# Editing a nanobody against a Clostridiales ATPase

The target is an ATPase from a Clostridiales bacterium: MKVRKRNGSIQAFSIDKIRLTLECISDDLNQPLTGSDLSLLTEEIERKVIQTGKSIIDSAEIKKIVVEVLEKLGFKRIAKAYDEFDKSKY

The starting nanobody, numbered sequentially rather than by an antibody scheme: EVQLQASGGGLVQAGGSLRLSCAASRSIVSRADNGWYRQAPGKQRELVASITIDGSTNYPDSVKGRFAISRDNAENTVYLQMNSLKPEDTAVYYCNTEMDYEHEFWGQGTQVTVSS

Computed backbone of the complex, before any changes:
């Protein structure tokens, strides 16, 4: 499975990249995710990404899946921060 | 809050060398894709070097063989070695870390000026 990024480039899907992002965001909010939380979240996220049946998935769709899983499992502050991150720039 | 600090720019004569550094505020360098970009006045920002998590590097033809990206995971820092500098390399250089497909961070630019 591949990911189409906003700039049009194509990259292999890696759940480990999403895991790192969740680690960083949760730490920044002083609501650190446990290893068990991260495993549960990443397993559910990866499952939903695969269930789309797509060979190439847009990065925006991955973002939507991550936010939905975070909200479903009760991590609403982290979901909001994940969703609103895209304005972080120089 | 990942913060990237770029440094090492300056004025150098053509044919000279500079090494740029990009220090990250947390331990992410080995777990993310990192890159260096440059932007000259009136031009779009362009990639000049990238290194993926697995260590694979990529360079455009304009700098290939002259620039080298590397990383030091213990210091959580990414480097750009620039050799055989030309006046056309004059630009503001930015480092970038991409954790996932929607989450990237940019350092403040560091000016590189290559005089003839």
């Amino acid at each position: 499975m591949k990911v189409r990024k906003r700039n049009g480039s194509i990259q292999a899907f890696s759940i480990d990249k999403i895991r790192l992002t969740l680690e960083c965001i949760s730490d920044d909010l002083n609501q650190p995710l446990t290893g068990s939380d991260l495993s549960l979240l990443t397993e559910e996220i990866e499952r939903k990404v695969i269930q789309t049946g797509k060979s190439i998935i847009d990065s925006a769709e991955i973002k939507k899946i991550v936010v939905e899983v975070l909200e479903k499992l009760g991590f609403k502050r982290i979901a909001k921060a994940y969703d609103e991150f895209d304005k972080s720039k120089y | 809050e990942v913060q990237l600090q770029a440094s090492g720019g300056g004025l150098v004569q053509a044919g000279g060398s500079l090494r740029l550094s990009c220090a990250a505020s947390r331990s992410i360098v080995s777990r993310a894709d990192n890159g260096w970009y440059r932007q000259a006045p009136g031009k779009q920002r362009e990639l000049v070097a990238s290194i993926t998590i697995d260590g694979s590097t990529n360079y455009p033809d304009s700098v290939k063989g002259r620039f080298a990206i590397s990383r030091d995971n213990a210091e959580n820092t990414v480097y750009l070695q620039m050799n055989s500098l030309k006046p056309e390399d004059t630009a503001v250089y930015y480092c970038n870390t991409e954790m996932d497909y929607e989450h990237e961070f940019w350092g403040q630019g560091t000016q590189v000026t290559v005089s003839s």

All structures and binding effects here are computed predictions, not lab measurements.

## Candidate 1

The edit is Glu102 to Ser in the binder's CDR3. The glutamate forms a salt bridge with target Arg6, hydrogen-bonds to Ser59 and lies against Lys63. Note: this edit is expected to strengthen the complex. Serine only grazes the target, while neighboring binder Tyr101 gains contact with target Ser59. A smaller side chain may let the loop settle better. This becomes the current lead.

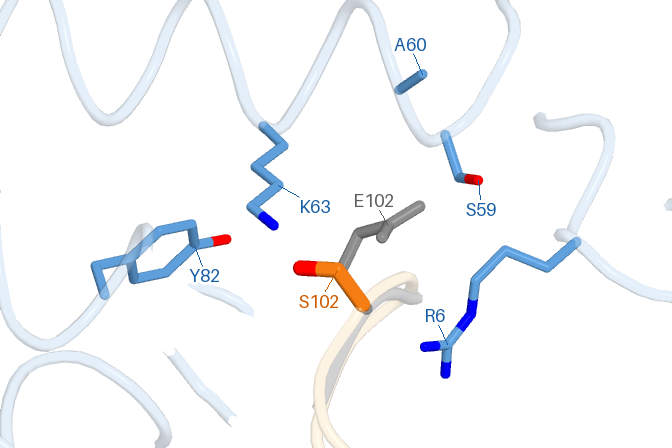
Glu102 to Ser, with the old side chain gray, the new one orange, and target residues including Arg6, Ser59 and Lys63 blue. Only one of the repeated predictions is pictured each time, with dashes for its possible hydrogen bonds; the text follows the consensus of the predictions, so the two can differ.

## Candidate 2

Arg31 to Tyr changes a CDR1 residue that pairs with target Glu23 and rests on Leu20, both in one helix. Relative to the current lead, the edit is likely very detrimental to binding. Tyrosine keeps the Leu20 contact but cannot form the salt bridge, which is probably the main cost. Binder Tyr101 also loses contact with target Lys5.

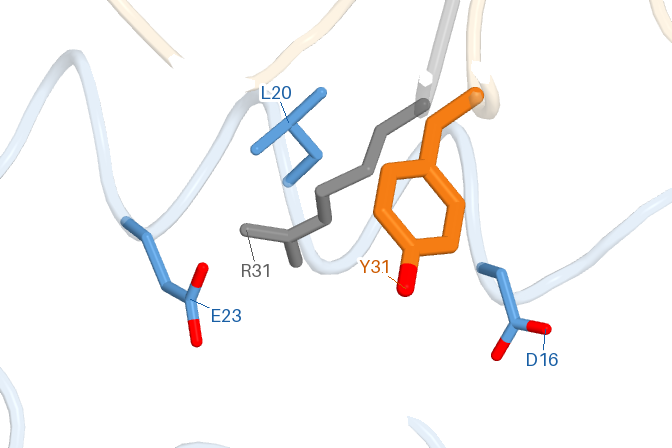
Arg31 to Tyr, with target Asp16, Leu20 and Glu23.

## Candidate 3

Arg26 to Met replaces a CDR1 arginine that touches target Cys24 and forms salt bridges with Asp27 and Asp28. Status of this edit: predicted affinity diminished versus the current lead. Methionine still reaches Cys24 but pairs with neither aspartate, suggesting that this acidic patch wants a positive charge.

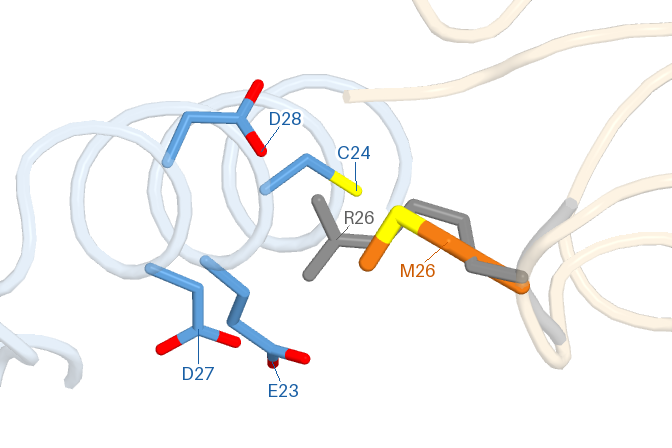
Arg26 to Met, with target Cys24, Asp27 and Asp28.

## Candidate 4

Arg31 to Leu puts an aliphatic side chain where arginine meets target Leu20 and Glu23. Note: the edit is expected to weaken the complex greatly. Leucine touches only Leu20. Binder Arg26 also loses its bridge to target Asp27, and binder Ile28 comes off Leu20. Hydrophobic contact apparently cannot replace the charge pair, which may also steady CDR1.

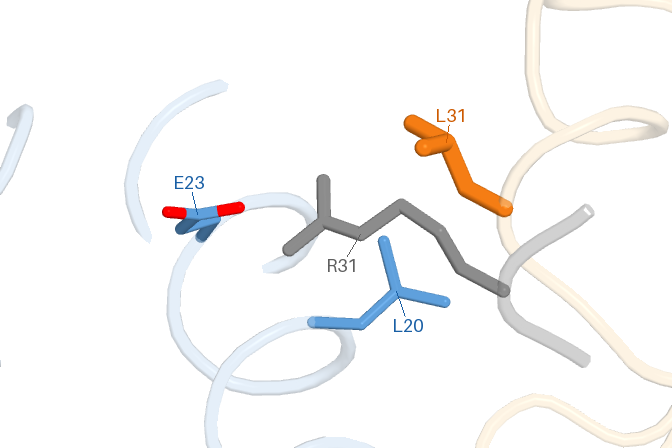
Arg31 to Leu, with target Leu20 and Glu23.

## Candidate 5

Ile28 to Asp and Ser102 to Asp come together. Ile28 in CDR1 lies on target Leu20, while Ser102 brushes target Arg6, Lys63, Tyr82 and Phe85. The pair is likely very detrimental relative to the current lead.

Asp102 gains a salt bridge with target Arg6 and hydrogen bonds to Arg6 and Ser59. Asp28 stays against Leu20, and binder Arg31, Met99 and Asp100 each lose some packing. Placing a carboxylate against leucine may outweigh the new bonds, but neither edit is tested alone.

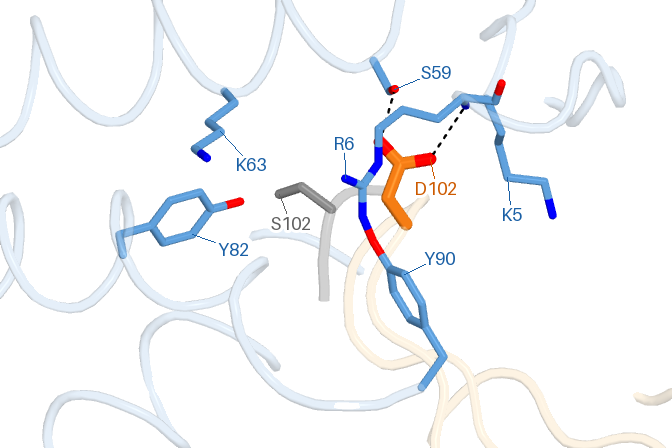
Ser102 to Asp, with target Arg6, Ser59 and Lys63.

## Candidate 6

Ser102 to Ile enlarges the CDR3 residue that only skims target Arg6 and Lys63. Status of this edit: modelled affinity falls below the current lead's. Isoleucine sits against target Ser59 and Lys63, and binder Glu1 and Phe105 reach target Lys89. However, binder Tyr101 loses target Ser59 and binder Asp100 loses target Ile18, so bulk here may unseat more useful neighbors.

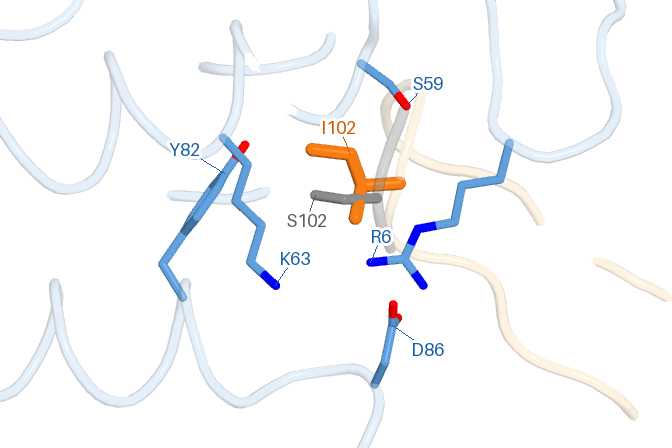
Ser102 to Ile, with target Arg6, Ser59 and Lys63.

## Candidate 7

Phe105 to Trp enlarges a CDR3 ring that rests on target Phe85. Note: this edit is expected to weaken the complex. Tryptophan still meets Phe85, and binder Gln108 gains contact with target Tyr90. The contacts do not explain the decline.

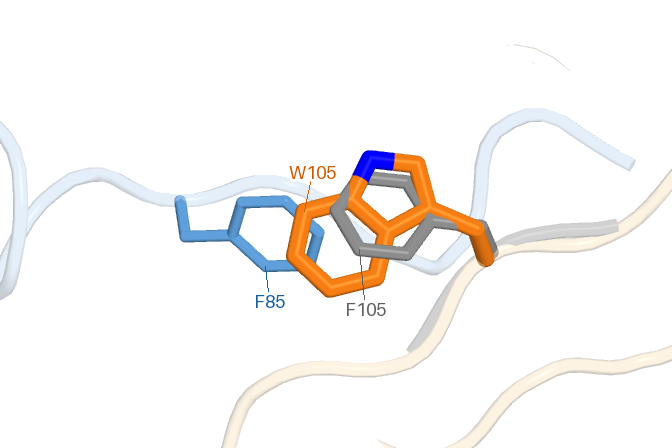
Phe105 to Trp, with target Phe85.

## Candidate 8

Asp33 to Tyr changes a CDR1 residue that hydrogen-bonds to target Gln11 and pairs with Lys17. Against the current lead, it is likely very harmful to binding. Tyrosine finds no stable contact, binder Glu98 and Tyr101 lose packing against target Lys5, and Tyr101 also leaves target Ser59. Both the missing charge and the added bulk plausibly contribute.

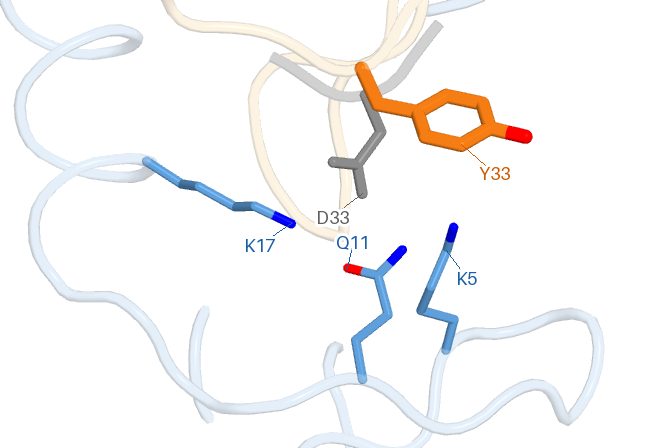
Asp33 to Tyr, with target Lys5, Gln11 and Lys17.

## Candidate 9

Ile53 to Val trims a CDR2 side chain that leans on target Lys17. Status of this edit: predicted affinity improved over the current lead. Valine hardly reaches Lys17, so the contacts offer no clear explanation, though the lysine may benefit from extra room. The current lead now carries Val53 and Ser102.

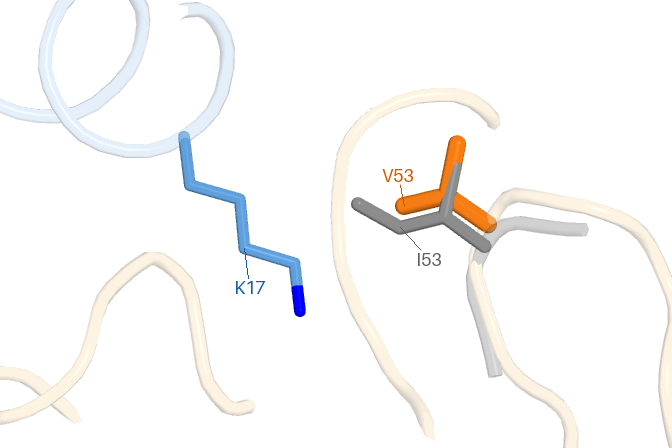
Ile53 to Val, with target Lys17.

## Candidate 10

Tyr101 to Trp and Phe105 to Leu both alter CDR3. Tyr101 sits among target Val3, Lys5, Phe13, Lys17, Ser59 and Ile62, hydrogen-bonding to the backbone of Ala12 and Ser14. Phe105 touches target Phe85. Note: together, these edits are expected to strengthen the complex.

Trp101 gives up Ser59 and those hydrogen bonds, but adds packing against target Ser14 and Ile18, a hydrogen bond to Gln11, and another from its own backbone to Arg6. Leu105 only grazes Phe85. Elsewhere, binder Arg31 gains a bridge to target Asp16 and binder Val2 meets target Cys24, while the losses include binder Arg26's bridge to target Asp28. The larger ring may fill its pocket better, but the credit cannot be divided. Both edits enter the current lead.

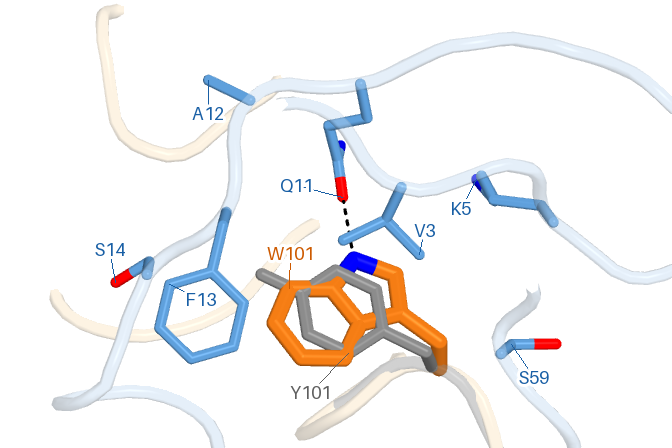
Tyr101 to Trp, with target Val3, Lys5, Gln11, Phe13 and Ser14.

## Candidate 11

Trp101 to Phe shrinks the ring in the pocket around target Val3, Phe13, Ile18 and Ile62. It is likely detrimental relative to the current lead. Phenylalanine keeps those hydrophobic partners but loses target Lys5 and Lys17, along with the hydrogen bonds to Arg6 and Gln11. The pocket seems to prefer a large ring that can also donate a hydrogen bond.

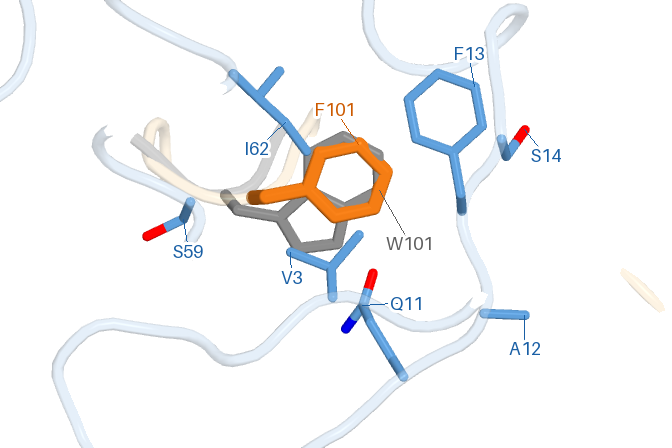
Trp101 to Phe, with target Val3, Gln11, Phe13 and Ile62.

## Candidate 12

Arg26 to Ile is combined with Asp33 to Asn. Arg26 now bridges target Glu23 and Asp27 and touches Cys24, while Asp33 engages target Gln11 and Lys17. Status of the pair: computed affinity sharply diminished. Ile26 scarcely reaches Cys24, Asn33 scarcely reaches Lys17, and binder Arg31 loses target Asp16. Lost charge pairing is the probable cause, though each edit's share is unknown.

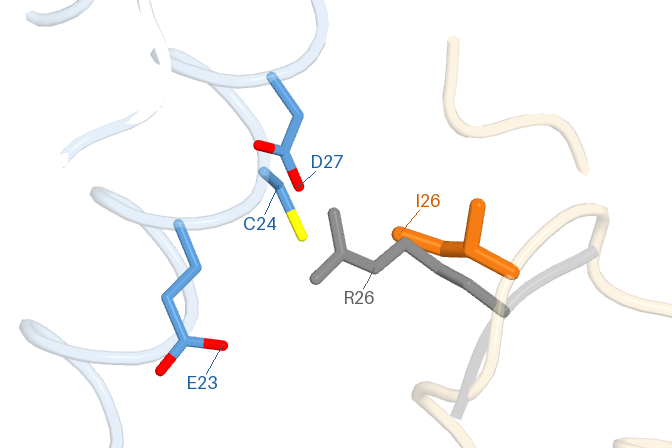
Arg26 to Ile, with target Glu23, Cys24 and Asp27.

## Candidate 13

Arg31 to Tyr is tried on the current lead, where the arginine bridges target Asp16 and Glu23, covers Leu20 and sits near the like-charged Arg19. Note: the edit is expected to weaken the complex substantially. Tyrosine retains only Leu20. Any relief from repulsion by Arg19 appears small beside the lost salt bridges.

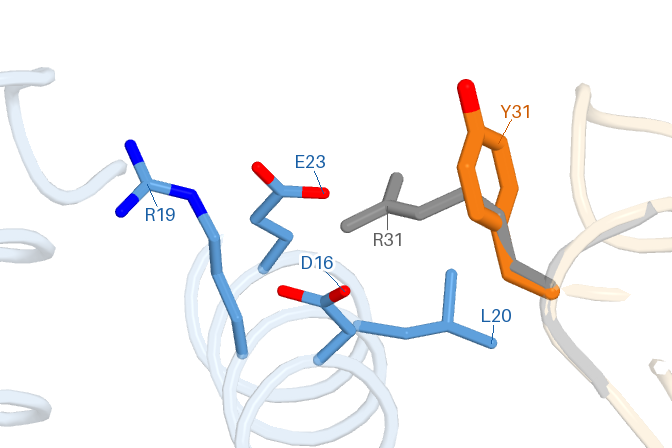
Arg31 to Tyr, with target Asp16, Arg19, Leu20 and Glu23.

## Candidate 14

Ala32 to Met lengthens a CDR1 residue that just brushes target Leu20. This is likely very detrimental compared with the current lead. Methionine lies against target Lys17 and Leu20, and binder Glu104 gains a bridge to target Arg6. But binder Met99 loses Leu20, and binder Asp100 loses a hydrogen bond to target Thr21. The longer side chain probably crowds CDR3.

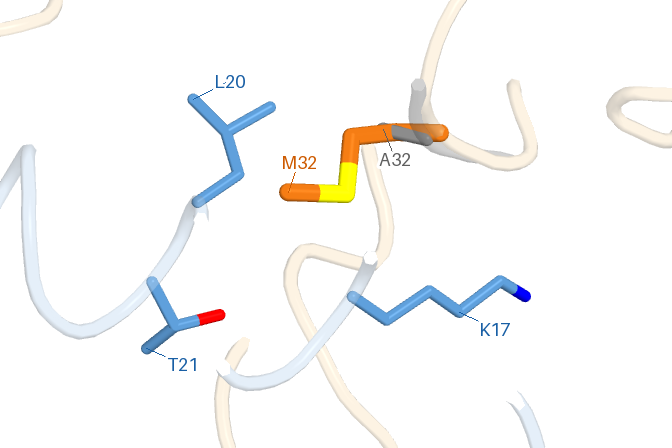
Ala32 to Met, with target Lys17, Leu20 and Thr21.

## Candidate 15

Arg31 to Lys swaps the basic group that engages target Asp16 and Glu23 across Leu20. Status of this edit: predicted affinity reduced. Lysine touches Leu20 but forms neither salt bridge. The penalty is smaller than with tyrosine or leucine, suggesting that charge helps, while arginine's reach and broad guanidinium group make the pairing possible.

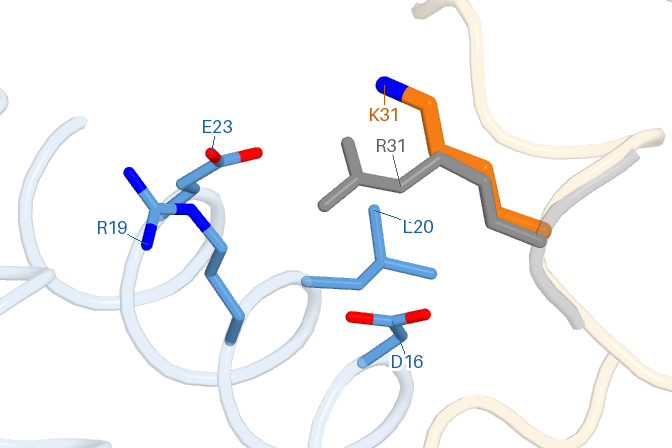
Arg31 to Lys, with target Asp16, Leu20 and Glu23.

## Candidate 16

Ile28 to Asn comes with Asp100 to Tyr. Ile28 touches target Leu20, while Asp100 in CDR3 nestles against target Lys17, Ile18 and Thr21 and hydrogen-bonds to Thr21 and Tyr82. The pair is likely severely detrimental relative to the current lead. No reliable binding geometry emerges, so there are no new contacts to describe. Tyrosine may be too large for this site, but the polar edit at 28 could also matter.

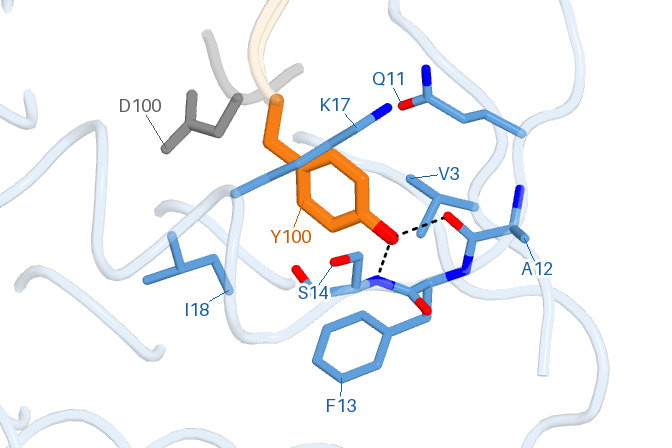
Asp100 to Tyr, with target Phe13, Lys17 and Ile18.

## Candidate 17

Glu98 to Asn changes the CDR3 residue that forms a salt bridge with target Lys5. Note: this edit is expected to weaken the complex. Asparagine makes no lasting target contact, and binder Ser102 loses its contact with target Lys63. The shorter, neutral side chain presumably cannot hold Lys5.

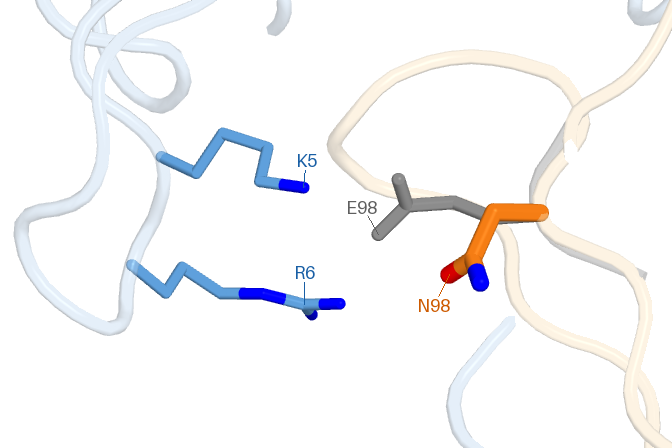
Glu98 to Asn, with target Lys5 and Arg6.

## Candidate 18

Asp100 to Asn neutralizes the residue contacting target Lys17, Ile18, Thr21 and Tyr82. It is likely about neutral for binding, and the current lead stays. Asparagine loses some packing but still touches Lys17 and hydrogen-bonds to Thr21 and Tyr82. Size and hydrogen bonding seem to matter more here than charge.

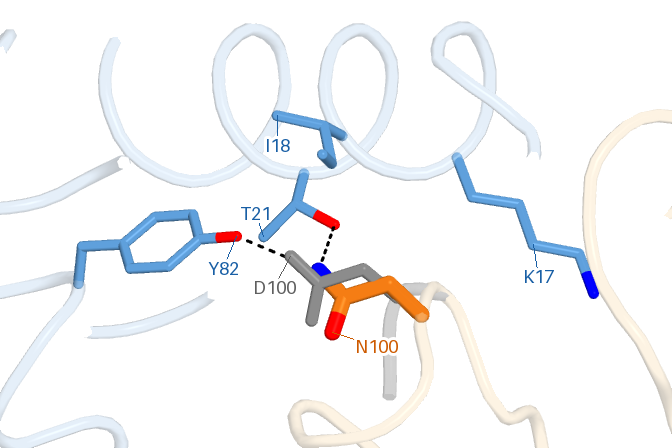
Asp100 to Asn, with target Lys17, Ile18, Thr21 and Tyr82.

## Candidate 19

Met99 to Leu changes a CDR3 side chain lying along target Leu20, Thr21 and Cys24. Status of this edit: predicted affinity roughly retained. Leucine touches only Leu20, so hydrophobic cover there may be enough. The edit is not carried forward.

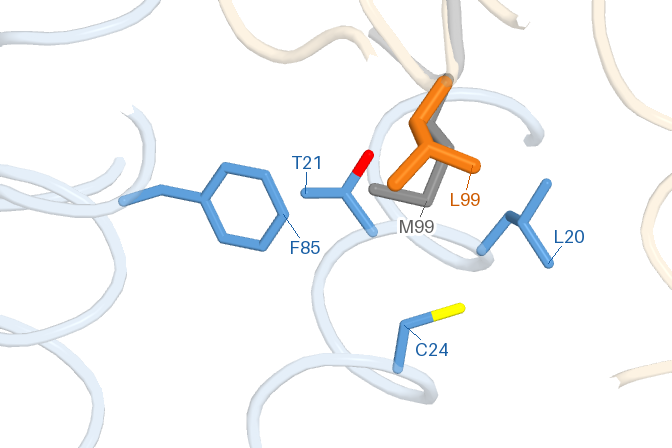
Met99 to Leu, with target Leu20, Thr21 and Cys24.

## The resulting design and what the target wants

The best design is candidate 10, carrying Ile53 to Val, Tyr101 to Trp, Glu102 to Ser and Phe105 to Leu. It is predicted to bind far better than the start, with a confidently modelled interface.

Its sequence: EVQLQASGGGLVQAGGSLRLSCAASRSIVSRADNGWYRQAPGKQRELVASITVDGSTNYPDSVKGRFAISRDNAENTVYLQMNSLKPEDTAVYYCNTEMDWSHELWGQGTQVTVSS

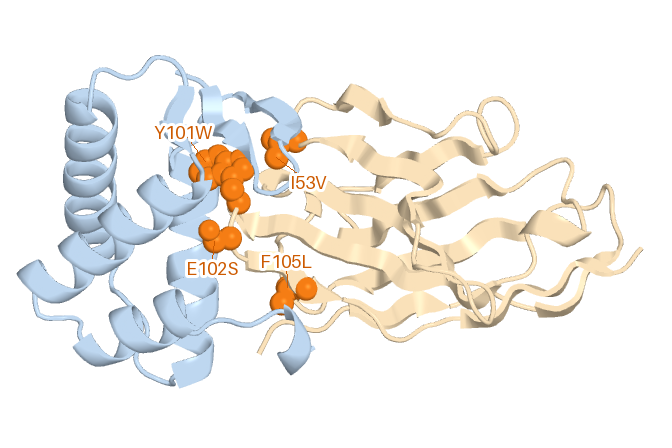
The whole complex, with the target pale blue, the binder pale orange and side chains that differ from the start as orange spheres.

The predictions favor matched charges: binder Arg31 facing target Asp16 and Glu23, binder Arg26 facing target Glu23 and Asp27, and binder Asp33 and Glu98 facing target Lys17 and Lys5, respectively. Even lysine falls short at 31.

In the binder's CDR3, they favor a hydrophobic residue at 99, a compact hydrogen-bonding Asp or Asn at 100, and a large aromatic at 101, where Trp fares best alongside Leu105. Binder Ile28 on target Leu20, and binder His103 against target Thr21, Tyr82 and Phe85, also form part of the interface, though neither is tested alone.

Small side chains are favored at binder positions 32, 53 and 102. The predictions argue against Trp at 105, against removing the charges at 26, 31, 33 or 98, and against bulk that gains contacts for one residue at its neighbors' expense.